User: The target is 8-oxo-dGTP diphosphatase from Candidatus Roizmanbacteria, possibly just one domain of it.

Target sequence: MYEQYLIVYCLAAFIIDSKNRILIVKKSSSEQIDAGMWVVPGGKVHQDEHVVDALKREVKEEVGLSVVSFQWIGEDVFKNSGKYFHGAHFMCKVKSSKKIVLENKLEDFRWITKNEVDGFQIPKGIKRDILNVFKNYRLQ

Starting nanobody, numbered sequentially along the chain: QVQLVESGGGLVQAGGSLRLSCAASGSISGASFLGWYRQAPGKQRELVAAIMMKNSIYYADSVKGRFTLSRDNAKNTVYLQMNSLKPEDTAVYYCNVFKGGTYWGQGTQVTVSS

Predicted starting complex, target first:
């Protein structure tokens, strides 16, 4: 007999700028998932919402940027509080990387290079795909 | 280790139709992402249409109502039916599959002449 779990569909946006840097944001210590850690913009896909529309919405809401291109690069599955989270990971470019406007639940942001990644507390699945973006995107 | 082979591209006059095929060397059943990107010279690669998790289908606004994405799991093939083609649809079209890893085809040229 197998157990059925509630699955939460979510996304993560790996935003790369013209200087080959990736945007990371610091979650508030009061957040339920990854509190106080550095992550990338993202969030849950709403009922009746396509994941691509959620991607554009979350990037705009959380950091004030407008996605102009994106590519599905990976996924992550993890369990938290009895729920399974299935996250679609997108590499993204934005119209302008100037003027970051953080949502209240985010405390800080940084544009980081590959060499700076190890200096931040980043969840394993996010860090893996940050490194994959640096590796694969430099070849394009 | 999935290989993807696109076919069906070519030259067509505006208002015409093409059907792109992407044949996979392995099963596409259970893939998290099955879709088509395109890239015109000097432009960024953009998602055209995809079947994503929970069988949700996405179409770019520029192709809604004109393009239809479908799949045939028995043949391990993804199709893009492109109708009412415009010169702006001219691009290299790439098949992309994510199933435990990401796989790309080599691309097929679509050229729409006026």
């Amino acid at each position: 007999m197998y157990e059925q779990y509630l699955i939460v569909y979510c996304l993560a946006a790996f935003i790369i700028d013209s200087k080959n840097r990736i945007l990371i944001v610091k979650k508030s210590s009061s957040e339920q998932i990854d509190a106080g850690m550095w992550v990338v913009p993202g969030g849950k896909v709403h009922q009746d919402e396509h994941v691509v529309d959620a991607l554009k919405r979350e990037v705009k809401e959380e950091v004030g940027l407008s996605v102009v291109s994106f590519q599905w690069i990976g996924e992550d599955v993890f369990k938290n509080s009895g729920k399974y989270f299935h996250g679609a990971h997108f590499m993204c470019k934005v119209k302008s990387s100037k003027k970051i406007v953080l949502e209240n639940k985010l405390e800080d942001f940084r544009w980081i290079t590959k060499n700076e990644v190890d200096g931040f507390q980043i969840p394993k699945g996010i860090k893996r795909d940050i490194l994959n973006v640096f590796k694969n995107y430099r070849l394009q | 280790q999935v290989q993807l082979v696109e076919s069906g591209g070519g030259l067509v006059q505006a208002g015409g139709s093409l059907r792109l095929s992407c044949a996979a060397s392995g099963s596409i059943s259970g893939a998290s992402f099955l879709g088509w990107y395109r890239q015109a010279p000097g432009k960024q690669r953009e998602l055209v249409a995809a079947i994503m998790m929970k069988n949700s289908i996405y179409y770019a606004d520029s192709v809604k109502g004109r393009f239809t994405l479908s799949r045939d799991n028995a043949k391990n093939t993804v199709y893009l039916q492109m109708n009412s083609l415009k010169p702006e649809d001219t691009a290299v079209y790439y098949c992309n599959v994510f199933k435990g890893g990401t796989y790309w085809g080599q691309g097929t040229q679509v050229t729409v002449s006026s």

Model: All structures and binding changes here are computed, and none has been confirmed by measurement.

User: Does binding to the target get worse or better with M53L?

Model: Better, the predictions say, so this becomes the working design. In the binder's CDR2, Met53 lies against the target's Tyr9, Trp72 and His86, and leucine touches the same three. The contacts alone don't explain the gain, though a less flexible hydrophobic side chain may settle among those rings more readily.

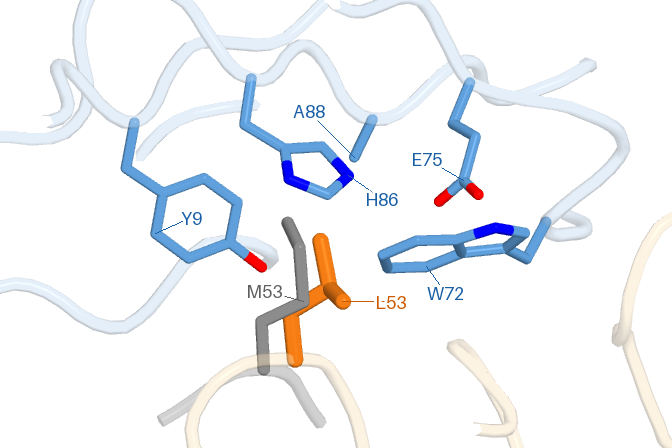
M53L beside the target's Tyr9, Trp72 and His86, with the old side chain in gray, the new one in orange and target residues in blue. Throughout, dashed lines are the polar contacts of just the one model drawn; the discussion ignores those that don't recur across predictions.

User: Does K54G leave binding intact?

Model: Yes, and it is predicted to improve it, so the swap is kept. Lys54 in CDR2 only grazes the target's Ile7, and glycine makes no lasting contact. Elsewhere, the binder's framework Tyr37 trades its packing against the target's Gln71 for a hydrogen bond to the backbone of Phe70. Glycine may let the loop relax while giving up a side chain that contributes little.

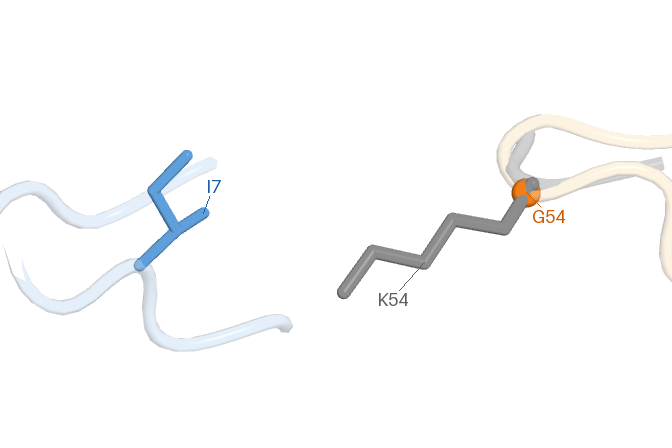
K54G, with the target's Ile7.

User: Is F33Y tolerated without loss of affinity?

Model: No, predicted affinity falls sharply, and the working design keeps phenylalanine. Phe33 in CDR1 rests against the target's Trp72, whereas the tyrosine variant has no reliable binding pose. The only addition is a hydroxyl, which suggests that this spot lacks either the room or a partner for a polar group.

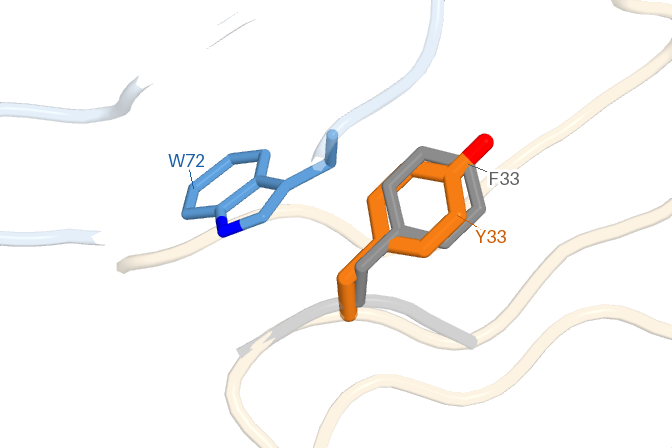
F33Y laid onto the earlier design's pose, with the target's Trp72.

User: Would you expect S56Q+I57L to loosen the binder's hold on the target?

Model: No, the modelled hold tightens, and both CDR2 swaps join the working design. Ser56 hydrogen-bonds to the target's His50. The longer glutamine instead bonds to the backbone of Glu49 and Val51, and packs against His50 and Val51. Ile57 only brushes His50, while Leu57 bonds to it through its own backbone.

The binder also gives up Tyr37's bond to the target's Phe70, Tyr58's contact with His50 and Trp104's with Gln71. The new bonds along this target loop plausibly outweigh those losses, but neither swap can be credited alone.

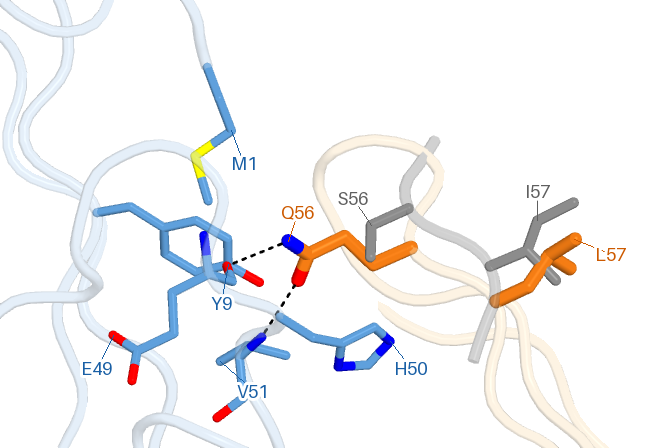
S56Q+I57L, with the target's Glu49, His50 and Val51.

User: What's the effect of F98K on binding?

Model: Negative, and strongly so in the predictions, so Phe98 stays. This CDR3 ring lies along a target strand, covering Trp72, Ile73, Gly74 and Glu75. With lysine, no convincing complex emerges. A positive charge might seem to suit Glu75, but a thin, charged chain probably cannot replace a broad nonpolar face.

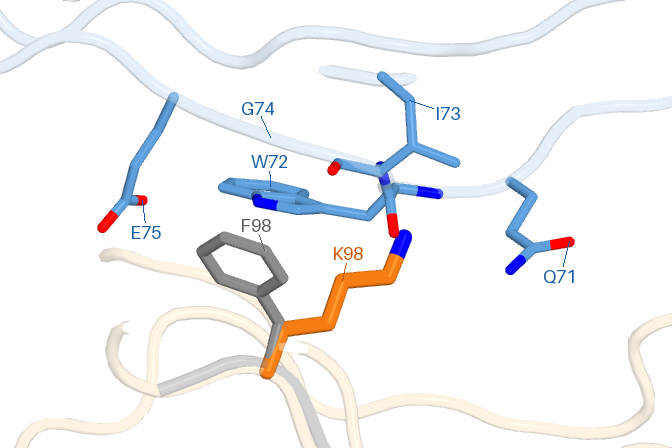
F98K laid onto the earlier design's pose, with the target's Gln71 through Glu75.

User: Could M52L boost binding?

Model: No, it is predicted to weaken binding greatly, and it is dropped. Met52 in CDR2 touches the target's Val51, Val52 and Trp72. Leucine keeps Val51 and Trp72 but misses Val52, and a regained contact between the binder's Trp104 and the target's Gln71 doesn't compensate. Being hydrophobic is apparently not enough here, and the shorter, branched side chain may fill the space poorly.

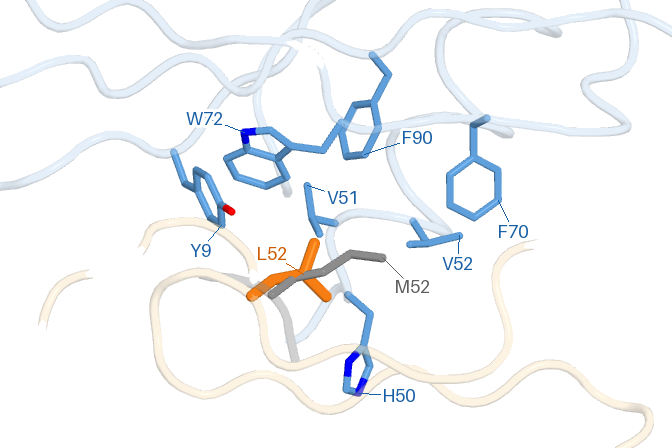
M52L, with target residues including Val51, Val52 and Trp72.

User: Is binding better or worse with L53I?

Model: Worse, by the predictions, so leucine remains. In the working design, the binder's Leu53 packs against the target's Tyr9, Trp72 and His86, and its backbone hydrogen-bonds to Tyr9. Isoleucine keeps all of that, so the contacts don't account for the loss. Branching closer to the backbone may make for a less comfortable fit.

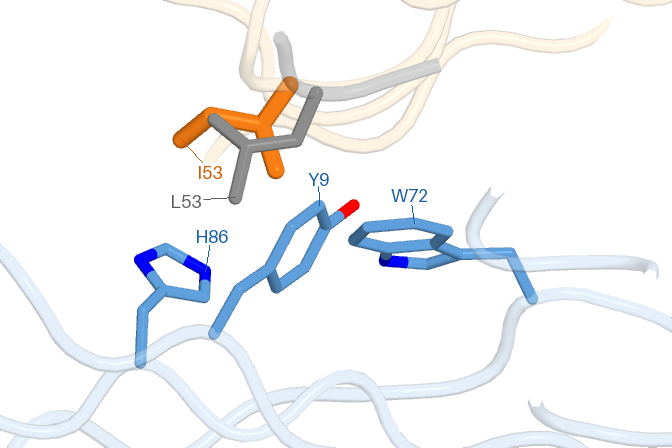
L53I, with the target's Tyr9, Trp72 and His86.

User: Does T102W leave binding intact?

Model: No, modelled binding is badly impaired, and the swap is set aside. Thr102 in CDR3 hydrogen-bonds to the target's Tyr137, while the tryptophan variant cannot be placed with confidence. Replacing a small hydroxyl-bearing side chain with a bulky double ring probably costs that bond, and may crowd the interface or disturb the loop.

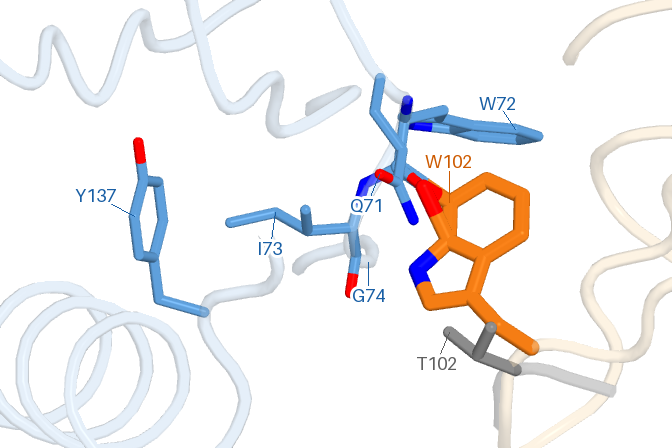
T102W, with the target's Tyr137 and Gln71 through Gly74.

User: Is Y58L tolerated without loss of affinity?

Model: No, a large loss is predicted, so the working design retains Tyr58. This CDR2 residue sits against the target's Val52 and Phe70, and with leucine the binder finds no dependable pose. Leucine is hydrophobic, but it may lack the reach and flat face needed to span a valine and an aromatic ring.

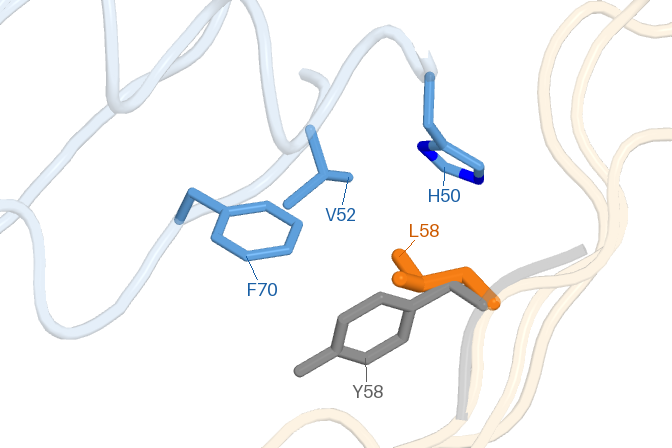
Y58L laid onto the earlier design's pose, with the target's His50, Val52 and Phe70.

User: Would you expect T102E to loosen the hold?

Model: Yes, the computed hold is far looser, and threonine stays. Where the binder's Thr102 bonds to the target's Tyr137, glutamate leaves the whole pose uncertain. It can accept hydrogen bonds, but it is longer and charged. Since tryptophan also does badly, the position may need something small and neutral.

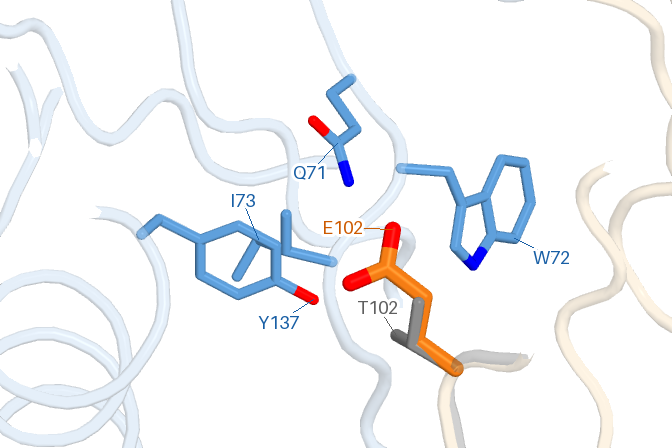
T102E laid onto the earlier design's pose, with the target's Gln71, Trp72, Ile73 and Tyr137.

User: What does L53N do to binding?

Model: Its predicted effect is negative, heavily so, and it isn't kept. The binder's Leu53 nestles among the target's Tyr9, Trp72 and His86, but the asparagine variant yields no trustworthy pose. Asparagine has a similar shape and could offer the same backbone bond to Tyr9, so its polar amide is the likely problem among these rings.

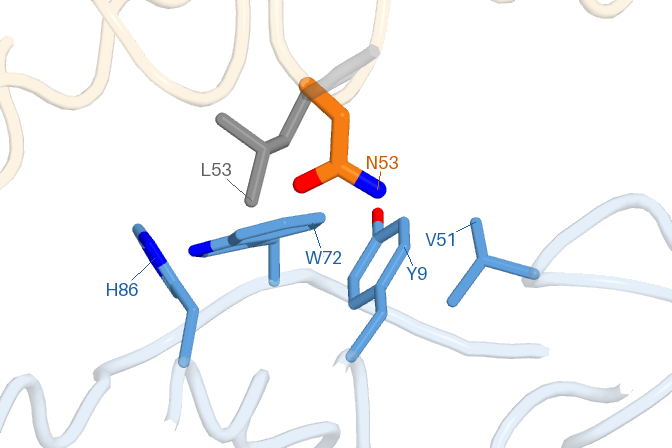
L53N laid onto the earlier design's pose, with the target's Tyr9, Val51, Trp72 and His86.

User: Could F33I strengthen binding?

Model: No, binding is expected to be much weaker, so Phe33 remains. The binder loses the ring that meets the target's Trp72, and with isoleucine its placement becomes unreliable. Together with the tyrosine result, this suggests a spot that wants a side chain both aromatic and fully nonpolar.

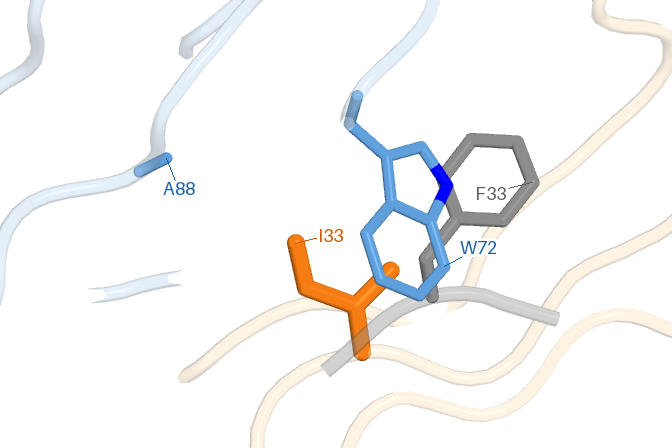
F33I, with the target's Trp72 and Ala88.

User: Does binding get worse or better with Y58P?

Model: Much worse in the predictions, and the working design is unchanged. The binder's Tyr58 covers the target's Val52 and Phe70, whereas proline holds no steady contact and the pose shifts. The binder's Ser32 loses its hydrogen bond to Glu75, and Leu53 loses both its bond to Tyr9 and its contact with His86.

New contacts do form, from the binder's Tyr37 to the Phe70 backbone, Met52 to Phe90 and Leu57 to Val52, but they don't make up the difference. As with leucine, the missing ring is a likely cause, and proline may also distort the backbone.

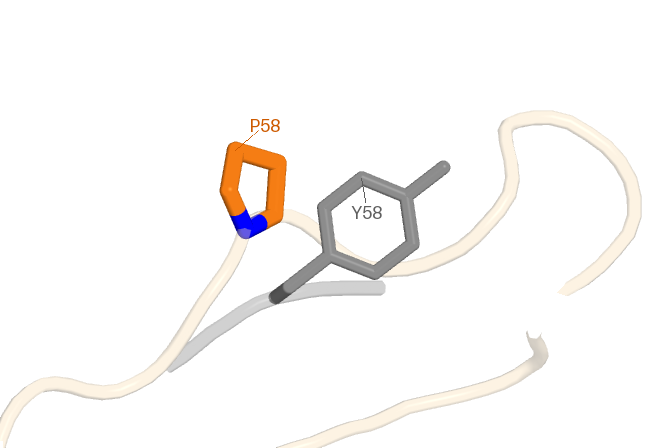
Y58P with the old binder laid onto the new pose, where no target residue is close enough to be drawn.

User: Does M52F leave binding intact?

Model: Yes, and predicted binding improves, so it enters the working design. The binder's Phe52 keeps methionine's contacts with the target's Val51, Val52 and Trp72, and adds His50 and Phe90, while the binder's Gln56 stops packing against Val51. The larger ring seems to fill a mostly hydrophobic hollow, which fits leucine's poor showing with fewer contacts.

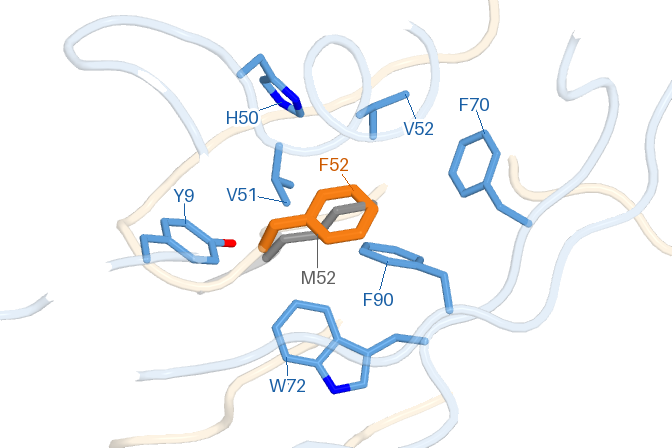
M52F, with target residues including His50, Val51, Val52, Trp72 and Phe90.

User: Is F52D tolerated without loss of affinity?

Model: No, computed affinity drops steeply, so phenylalanine is retained. The binder's Phe52 touches the target's His50, Val51, Val52, Trp72 and Phe90, and with aspartate no credible pose remains. A short, charged side chain would probably leave the hollow unfilled and be costly to bury among nonpolar neighbors.

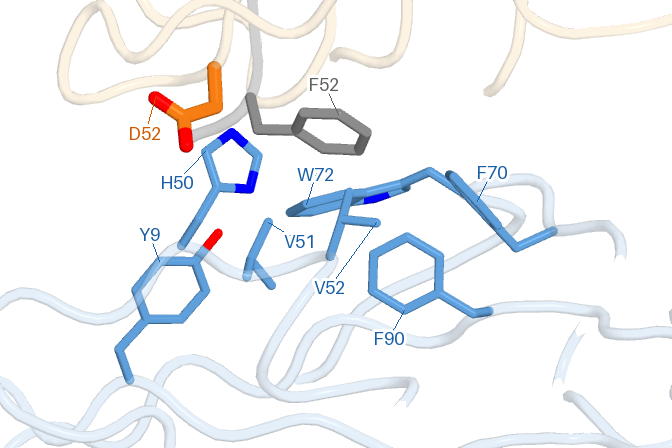
F52D laid onto the earlier design's pose, with target residues including Val51, Val52, Trp72 and Phe90.

User: Would you expect L53N+F98N to loosen the hold?

Model: Yes, it is predicted to loosen greatly, and neither swap is kept. The binder's Leu53 packs against the target's Tyr9, Trp72 and His86, and its Phe98 against Trp72 through Glu75. With both made polar, the pose is unresolved. L53N alone already does this, so the pair doesn't reveal what F98N contributes.

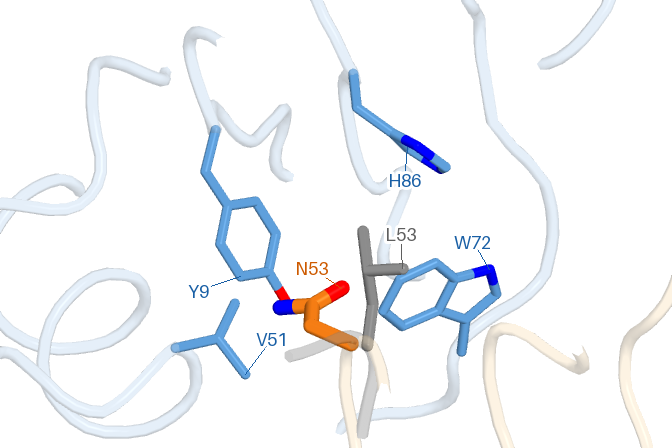
L53N from this pair, laid onto the earlier design's pose, with the target's Tyr9, Val51, Trp72 and His86.

User: Which design is best overall?

Model: The one carrying M52F+M53L+K54G+S56Q+I57L, all in CDR2. It is predicted to bind far better than the starting nanobody, with a confidently modelled interface.

Its sequence: QVQLVESGGGLVQAGGSLRLSCAASGSISGASFLGWYRQAPGKQRELVAAIFLGNQLYYADSVKGRFTLSRDNAKNTVYLQMNSLKPEDTAVYYCNVFKGGTYWGQGTQVTVSS

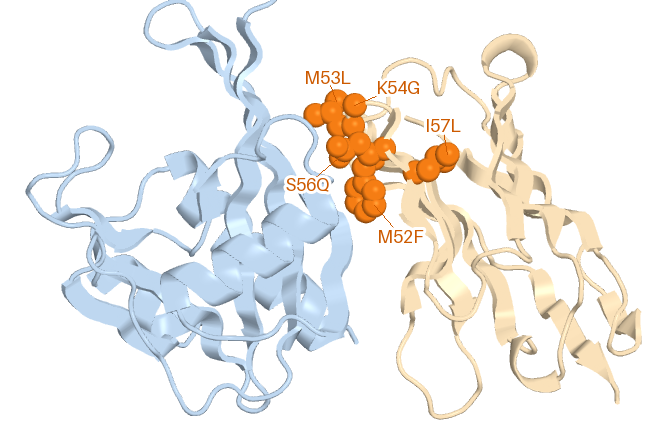
The whole final complex, with the target in pale blue, the binder in pale orange and side chains that differ from the start as orange spheres.

User: What does this target want from a binder?

Model: The predictions favor close hydrophobic packing around the target's Trp72, using phenylalanine at binder positions 33, 52 and 98 and leucine at 53. The binder's Tyr58 extends that cover to the target's Val52 and Phe70, and its framework Tyr37 and Leu47 meet Gln71 and Phe70.

Hydrogen bonds surround this core. The binder's Gln56 and Leu57, favored as a pair, engage the target's Glu49 to Val51. Its Ser32 bonds to Glu75, Gln44 to Lys93 and the Leu53 backbone to Tyr9. Glycine is preferred to lysine at binder position 54, and threonine to tryptophan or glutamate at 102, although its bond to Tyr137 isn't among the final design's contacts.

The predictions argue against polar or charged side chains at binder positions 52, 53 and 98, and against losing the ring at 58. Shape matters too, since even tyrosine or isoleucine at 33, leucine at 52 and isoleucine at 53 weaken modelled binding.